# Reshaping a helical minibinder against a DUF6438 protein

The starting design is an 87-residue minibinder that lays two helices against the loops of its target, a DUF6438 domain-containing protein from Bacteroidota. All structures and outcomes here are computed predictions, not laboratory measurements.

Target sequence: MKALIILCGTLIFAACHSKKNINQTDVSTENIFFTIERTPCYGTCENYKLIIYTNGYCIYEGKNFVEKIGKYESVMDAGKIELIEKKATEINYFSLENSYNHPGITDIPATITELNVNGKNKKIENRYQAPQELKEFELFVEGIMNELPWKKCKE

Starting binder: NLEKLRKQFEKDKKEFKKRLKEKMKKIRDFLEKNKGSGGSEEEEEELEILLEDLYQLVKQFLQRLKHFLLQQQRQQRRRRRRRRRQQ

Backbone model:
Amino acid sequence: MKALIILCGTLIFAACHSKKNINQTDVSTENIFFTIERTPCYGTCENYKLIIYTNGYCIYEGKNFVEKIGKYESVMDAGKIELIEKKATEINYFSLENSYNHPGITDIPATITELNVNGKNKKIENRYQAPQELKEFELFVEGIMNELPWKKCKE
Amino acid sequence: NLEKLRKQFEKDKKEFKKRLKEKMKKIRDFLEKNKGSGGSEEEEEELEILLEDLYQLVKQFLQRLKHFLLQQQRQQRRRRRRRRRQQ
Repeated sequence: MKALIILCGTLIFAACHSKKNINQTDVSTENIFFTIERTPCYGTCENYKLIIYTNGYCIYEGKNFVEKIGKYESVMDAGKIELIEKKATEINYFSLENSYNHPGITDIPATITELNVNGKNKKIENRYQAPQELKEFELFVEGIMNELPWKKCKE
Repeated sequence: NLEKLRKQFEKDKKEFKKRLKEKMKKIRDFLEKNKGSGGSEEEEEELEILLEDLYQLVKQFLQRLKHFLLQQQRQQRRRRRRRRRQQ
């Protein structure tokens, strides 16, 4: 077991996820407030994922056709988290369908959101003909995300 | 850099032609399946999906074309700026 101690020391060095989350924040799914992912398409669709933890810690990964490529971290204050919860309530997020999709349309991306509030969990796939209020919620969260001070994670 | 950009766009065009061929086959199969049919609500819905699927492919290819053309213009501006600084 002596070799495991040495390996733990080297893992603390670099990635946003490995160092700060291990020591400061539990990174289990139980501590996630919200995620949004925009998936690839045939075209030039923005491809990224955002994780917002319940304590306000945020991880962003830009994959393609986005301004920021790679992993970034930030902190979202409790006021902004409260705004997201309020908007989700206004659109009745937990009452929406789990998926807005049609299998006959193959080349478009999905926007995948997942929300944890007050012990409730819901994940929604939005590919086709989602309600306008869901689209507005997704854009609202993106607006807040884009205002945050992002810092590139060390690799 | 211009060579990588052109190579990527040639791949994008090849992929577009492949996907277009697949979608046109679905439309031809639909027309054959519904030859002489009365145009039911289900047939109308299927046609709308086939046309939407085709529209989305074309829209996304135009995104690729736009990306290619804008990046090509940016490379040409970089070349002109470098030539002016050397004078």

Both helices meet the target's Y42, in a loop running from C41 to C45. Helix 1 also offers positive charges to target D107, while helix 2 lies across target I105 and I108. Each variant swaps a few binder residues in the baseline, the best design so far.

## 1. F16L and R64H

F16, on helix 1, grazes target Y42. R64, on helix 2, hydrogen bonds to the target backbone at Y42 and G43 and rests against G43 and F65. Following these swaps, predicted binding is reduced, and the baseline stays.

L16 makes no lasting contact, and H64 keeps only the bond to Y42. Histidine may be too short to span the loop as arginine does, though F16L could contribute.

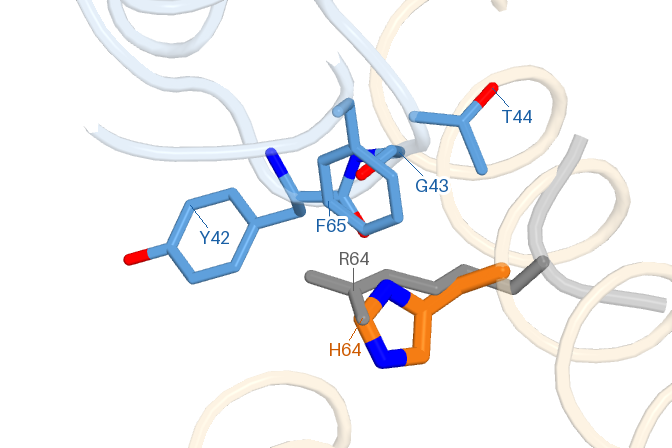
R64H beside target Y42, G43, T44 and F65, with the old side chain gray, the new one orange and target residues blue. Only one of the repeated predictions is pictured each time, with dashes for its possible hydrogen bonds; the text goes by what most predictions agree on, which may be fewer bonds.

## 2. F16M, L57Q and Q60Y

F16 skims target Y42, and L57 leans on it from helix 2. Nearby Q60 hydrogen bonds to the target backbone at Y42, G43 and D107. The swaps are predicted to leave the binder about equally potent, and are not kept.

The pose shifts: M16 sits clear, Q57 brushes target T106 and D107, and Y60 meets I108 and P109. New contacts from binder Q8, K11 and D12 to target T44 may offset the lost bonds.

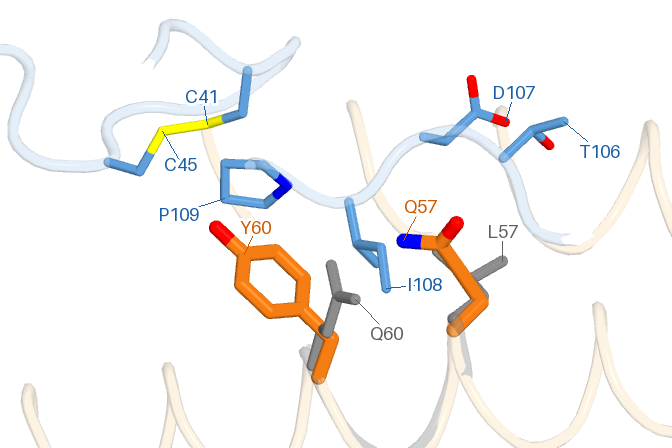
Q60Y and L57Q near target C41, C45 and T106 to P109, with the old binder laid onto the new pose.

## 3. R19H, I49L and F61Y

R19, on helix 1, forms a salt bridge with target D107 and, like F61, touches Y42. I49, on helix 2, covers target H102, G104 and I105. With these swaps built in, the target is expected to find the binder a far looser partner.

H19 hardly reaches D107, L49 loses G104, and Y61 still meets Y42. The missing salt bridge is a plausible cause, although it is not tested alone.

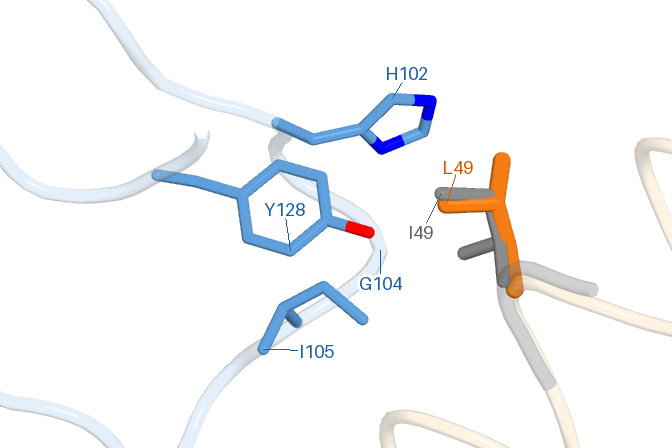
I49L with target H102, G104, I105 and Y128.

## 4. Q60M, F61P and L65V

On helix 2, Q60 bonds to both target loops, F61 touches target Y42, and the binder's L65 has no regular partner. This variant should, by prediction, bind far less avidly than the baseline.

M60 fills glutamine's place without its hydrogen bonds, while P61 and V65 stay off the target. Proline lacks the backbone NH that a helix relies on, so distortion of helix 2 is a likely problem.

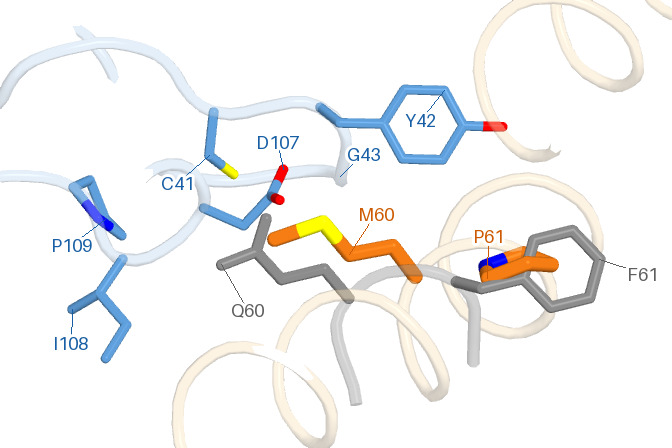
Q60M and F61P with target C41 to G43 and D107 to P109.

## 5. E15D, Q56L and Q60M

E15, on helix 1, rests on target Y42. On helix 2, Q56 touches target I108, and Q60 bonds to the backbone of both loops. Following these swaps, predicted binding is enhanced, and all three enter the baseline.

D15 stays on Y42, L56 spans target I105 and I108, and M60 lies against C41, Y42 and G43. Binder F16 and D53 gain hydrogen bonds to Y42 and T106, respectively. Leucine probably suits the two nonpolar isoleucines better than glutamine does, though the credit cannot be divided. Q60's bonds appear dispensable, which points further toward proline in variant 4.

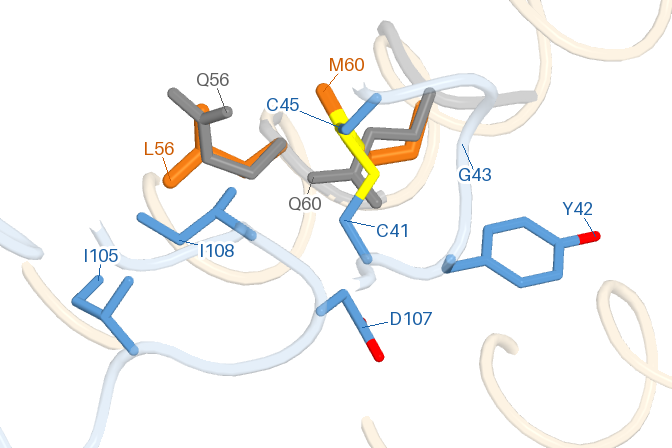
Q60M and Q56L with target C41, Y42, G43, C45, I105, D107 and I108.

## 6. E52Y and L56D

E52, on helix 2, lies against target I105 and Y128, a turn from where L56 covers I105 and I108. The swaps are predicted to render the binder far less potent.

Y52 keeps the same partners, but D56 loses I105. Putting a short, charged side chain on a greasy patch probably strips it of water with little in return. Tyrosine's bulk may add to the cost.

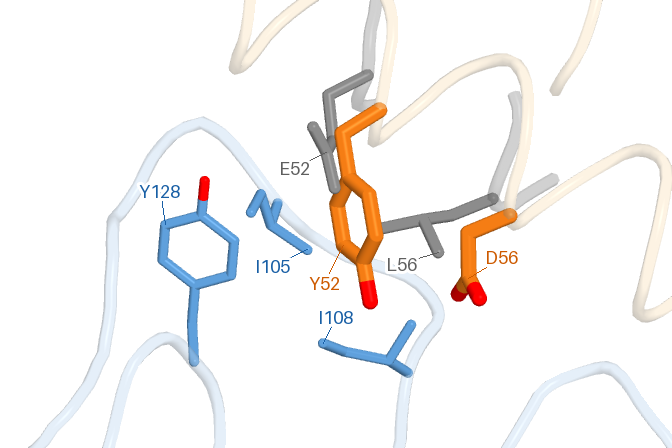
E52Y and L56D with target I105, I108 and Y128.

## 7. R19S and R64E

R19 pairs with target D107 and touches Y42, while R64 bonds to the target backbone at Y42 and G43. If both are swapped, the modelled binder becomes a much looser partner.

It adopts a different pose, with S19 hydrogen bonding to target E136 and E64 pairing with target K135. The arginines likely help hold the original placement, and the new polar contacts do not make up for leaving it.

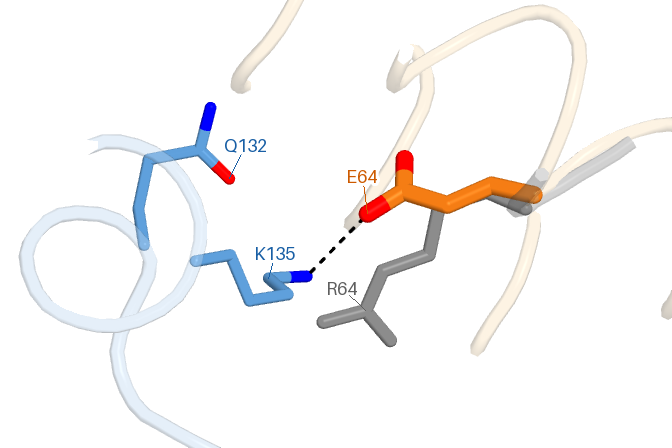
R64E near target Q132 and K135, with the old binder laid onto the new pose.

## 8. F16N and L57M

F16 and L57 both press against target Y42, and F16 also hydrogen bonds to it through its own backbone. The variant is expected to bind about as the baseline does, so it is not adopted.

N16 loses touch with the target, while M57 and M60 pick up target D107. Either these particular Y42 contacts matter little, or the new packing compensates.

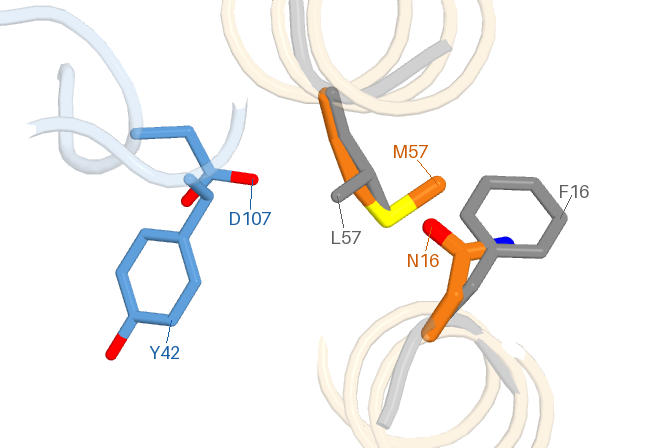
L57M and F16N with target Y42 and D107.

## 9. I49S and E52W

I49 covers target H102, G104 and I105, and E52 adjoins I105 and Y128. Following these swaps, computed binding is sharply reduced.

S49 only brushes H102 and I105, W52 retains just Y128, and even the unchanged L56 loses I105. Serine seems too small to cover this patch, and tryptophan may fit awkwardly. As in variant 6, uncovering target I105 accompanies a large setback.

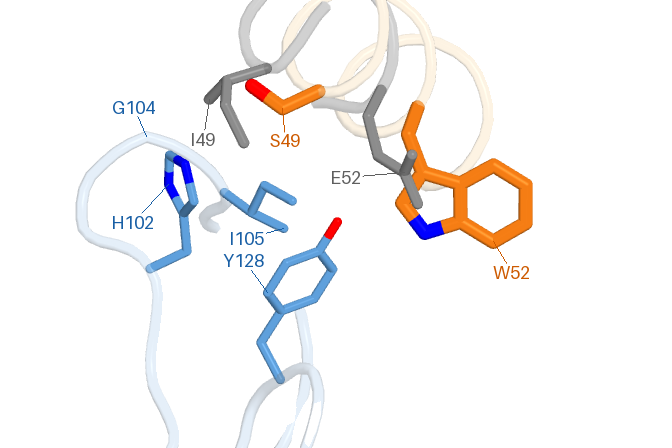
I49S and E52W with target H102, G104, I105 and Y128.

## 10. D12Y and V58F

D12, on helix 1, hydrogen bonds to target Y42 through its own backbone. V58, on helix 2, has no consistent target contact. The swaps are predicted to make the binder more potent, and both join the baseline.

Y12 keeps that bond, adds one to Y42's backbone and settles against the residue. Binder D15 also gains a bond to Y42, though F61 loses contact. Tyrosine's ring and hydroxyl plausibly explain the gain, but F58, still off the target, could help indirectly.

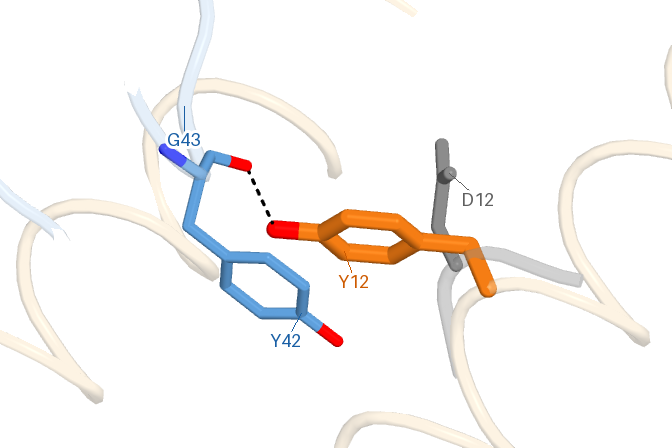
D12Y with target Y42 and G43.

## 11. R19M and Q63L

R19 contacts target Y42 and D107. Q63, on helix 2, rests on target T44 and bonds to its backbone. With these swaps, the target should find the binder a far looser partner, according to the prediction.

M19 retains Y42 but cannot form the salt bridge, and L63 scarcely reaches T44. Both swaps remove polar interactions, and the result echoes the earlier variants lacking R19, suggesting that its charge matters.

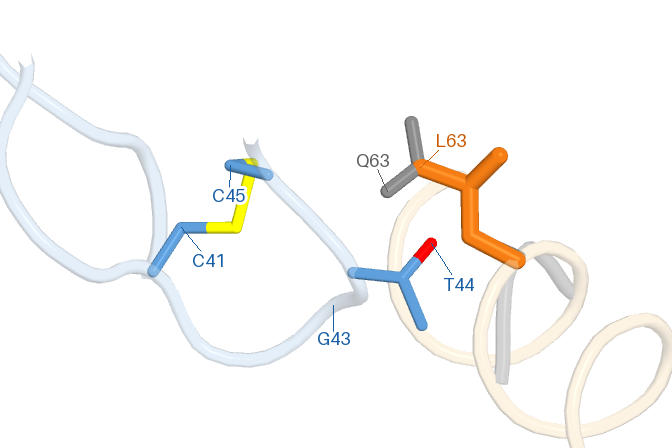
Q63L with target C41, G43, T44 and C45.

## 12. E52S and D53T

E52 touches target I105 and Y128. Its neighbor D53 meets I105 and hydrogen bonds to target T106's side chain and backbone, despite sitting near the like-charged D107. This variant is expected to bind less avidly than the baseline.

S52 keeps only faint contact, and T53 holds I105 without the bonds. Binder K23 also loses its bond to T106. That polar network may be worth more than any relief from charge repulsion.

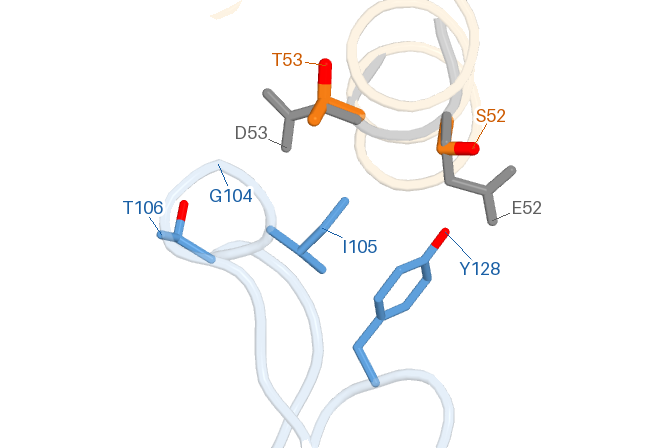
D53T and E52S with target G104, I105, T106 and Y128.

## 13. D53E and Q63K

D53 bonds to target T106, and Q63 to the backbone of target T44. Following these swaps, modelled binding is reduced.

E53 lies against target G104 instead, K23 again loses T106, and K63 merely skims G43, T44 and C45. Glutamate preserves the charge, so aspartate's shorter reach may be what suits this spot, though the lost T44 bond could also count.

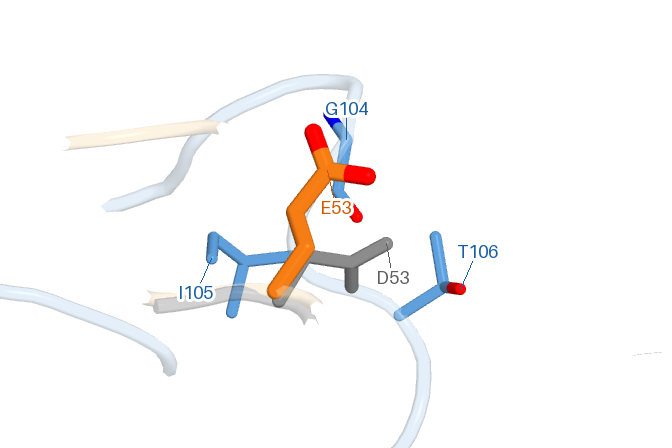
D53E with target G104, I105 and T106.

## 14. Q63M and R78E

Q63 touches and bonds to target T44, while R78, farther along helix 2, makes no sustained contact. The swaps are predicted to leave potency about equal, and the baseline stands.

M63 trades the hydrogen bond for packing against target T44 and C45, and E78 stays clear. Position 63 may need close contact more than a particular bond, since leucine and lysine only grazed this loop.

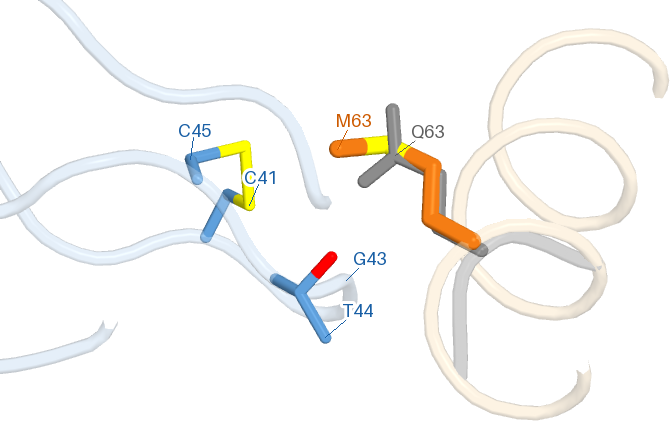
Q63M with target C41, G43, T44 and C45.

## 15. D53S, L56F and M60E

D53 bonds to target T106, L56 covers I105 and I108, and M60 nestles among target C41, Y42, G43, D107 and I108. If these swaps go in, the predicted result is a far looser partner.

S53 bonds to target G104's backbone instead, F56 adds target Y128, and E60 keeps methionine's neighbors. Contacts remain plentiful, so the cost may lie in losing the T106 bonds or tucking a negative charge beside D107.

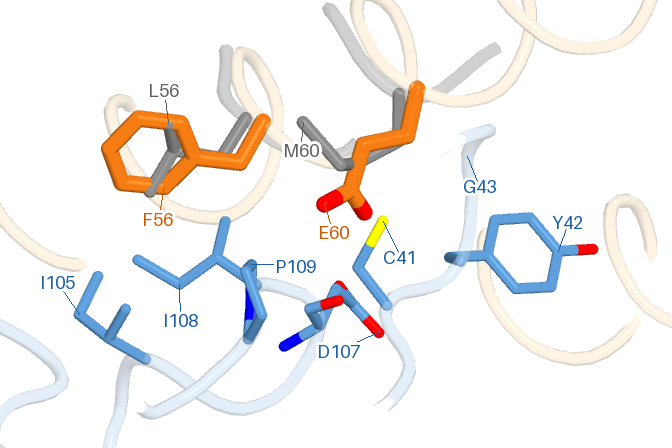
M60E and L56F with target C41 to G43, I105 and D107 to P109.

## 16. K23T and H67Y

K23, on helix 1, bonds to target T106 and forms a salt bridge with D107. H67, on helix 2, leans on target T44 and F65. The variant is computed to bind far less avidly than the baseline.

Its placement on the target is too uncertain for contacts to explain the result. Threonine lacks lysine's charge and reach, and tyrosine might crowd its site, but both explanations are conjecture.

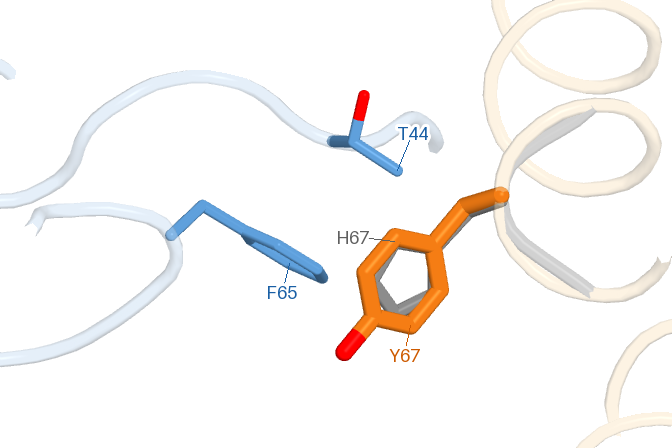
H67Y near target T44 and F65, with the variant laid onto the earlier design's pose.

## 17. D15P and L57E

D15 hydrogen bonds to target Y42, and L57 rests against it. Following these swaps, predicted binding is greatly reduced.

P15 loses the target, and binder Y12 and F16 lose their backbone bonds to Y42, consistent with proline disturbing helix 1. Meanwhile E57 brings a negative charge close to target D107, where repulsion is likely.

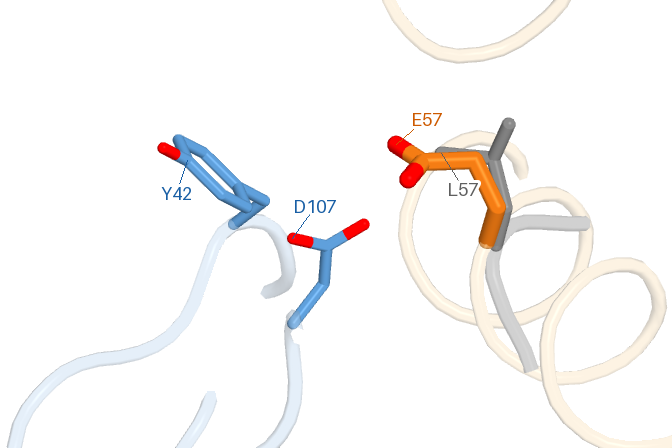
L57E with target Y42 and D107.

## The resulting design and what the target favors

The best design is variant 10, carrying D12Y, E15D, Q56L, V58F and Q60M. It is predicted to bind far better than the starting design, and its interface is modelled with confidence.

Final binder: NLEKLRKQFEKYKKDFKKRLKEKMKKIRDFLEKNKGSGGSEEEEEELEILLEDLYLLFKMFLQRLKHFLLQQQRQQRRRRRRRRRQQ

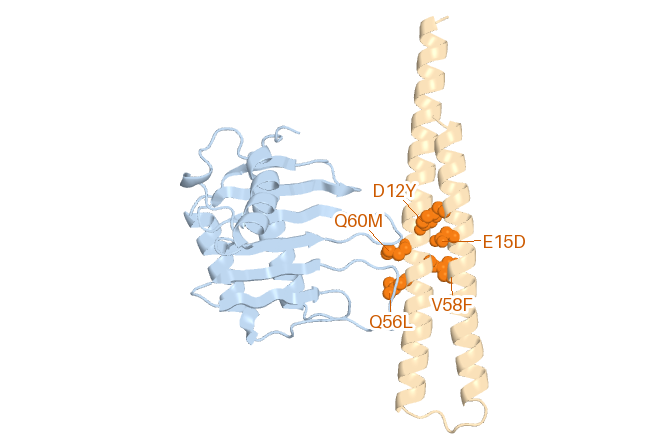
The final complex, with the target pale blue, the binder pale orange and side chains that differ from the start as orange spheres.

Because the swaps come in groups, single-position preferences are inferences. Around target Y42, the predictions favor a mix of packing and hydrogen bonding from binder Y12 and D15, with flexible, nonpolar M60 between the loops. Binder R64 and H67 extend the interface over target G43, T44 and F65. At target I105 and I108, they favor aliphatic cover from binder I49 and L56, with E52 alongside.

Target T106 and D107 call for polar partners: long, positive side chains at binder positions 19 and 23, and aspartate at 53. Positions 16, 57 and 63 appear more forgiving, and each accepts methionine in a variant with little predicted change.

The predictions disfavor proline within the contacting helices, negative charges at binder positions 56, 57, 60 or 64, and swaps that uncover target I105 or give up the salt bridges to D107.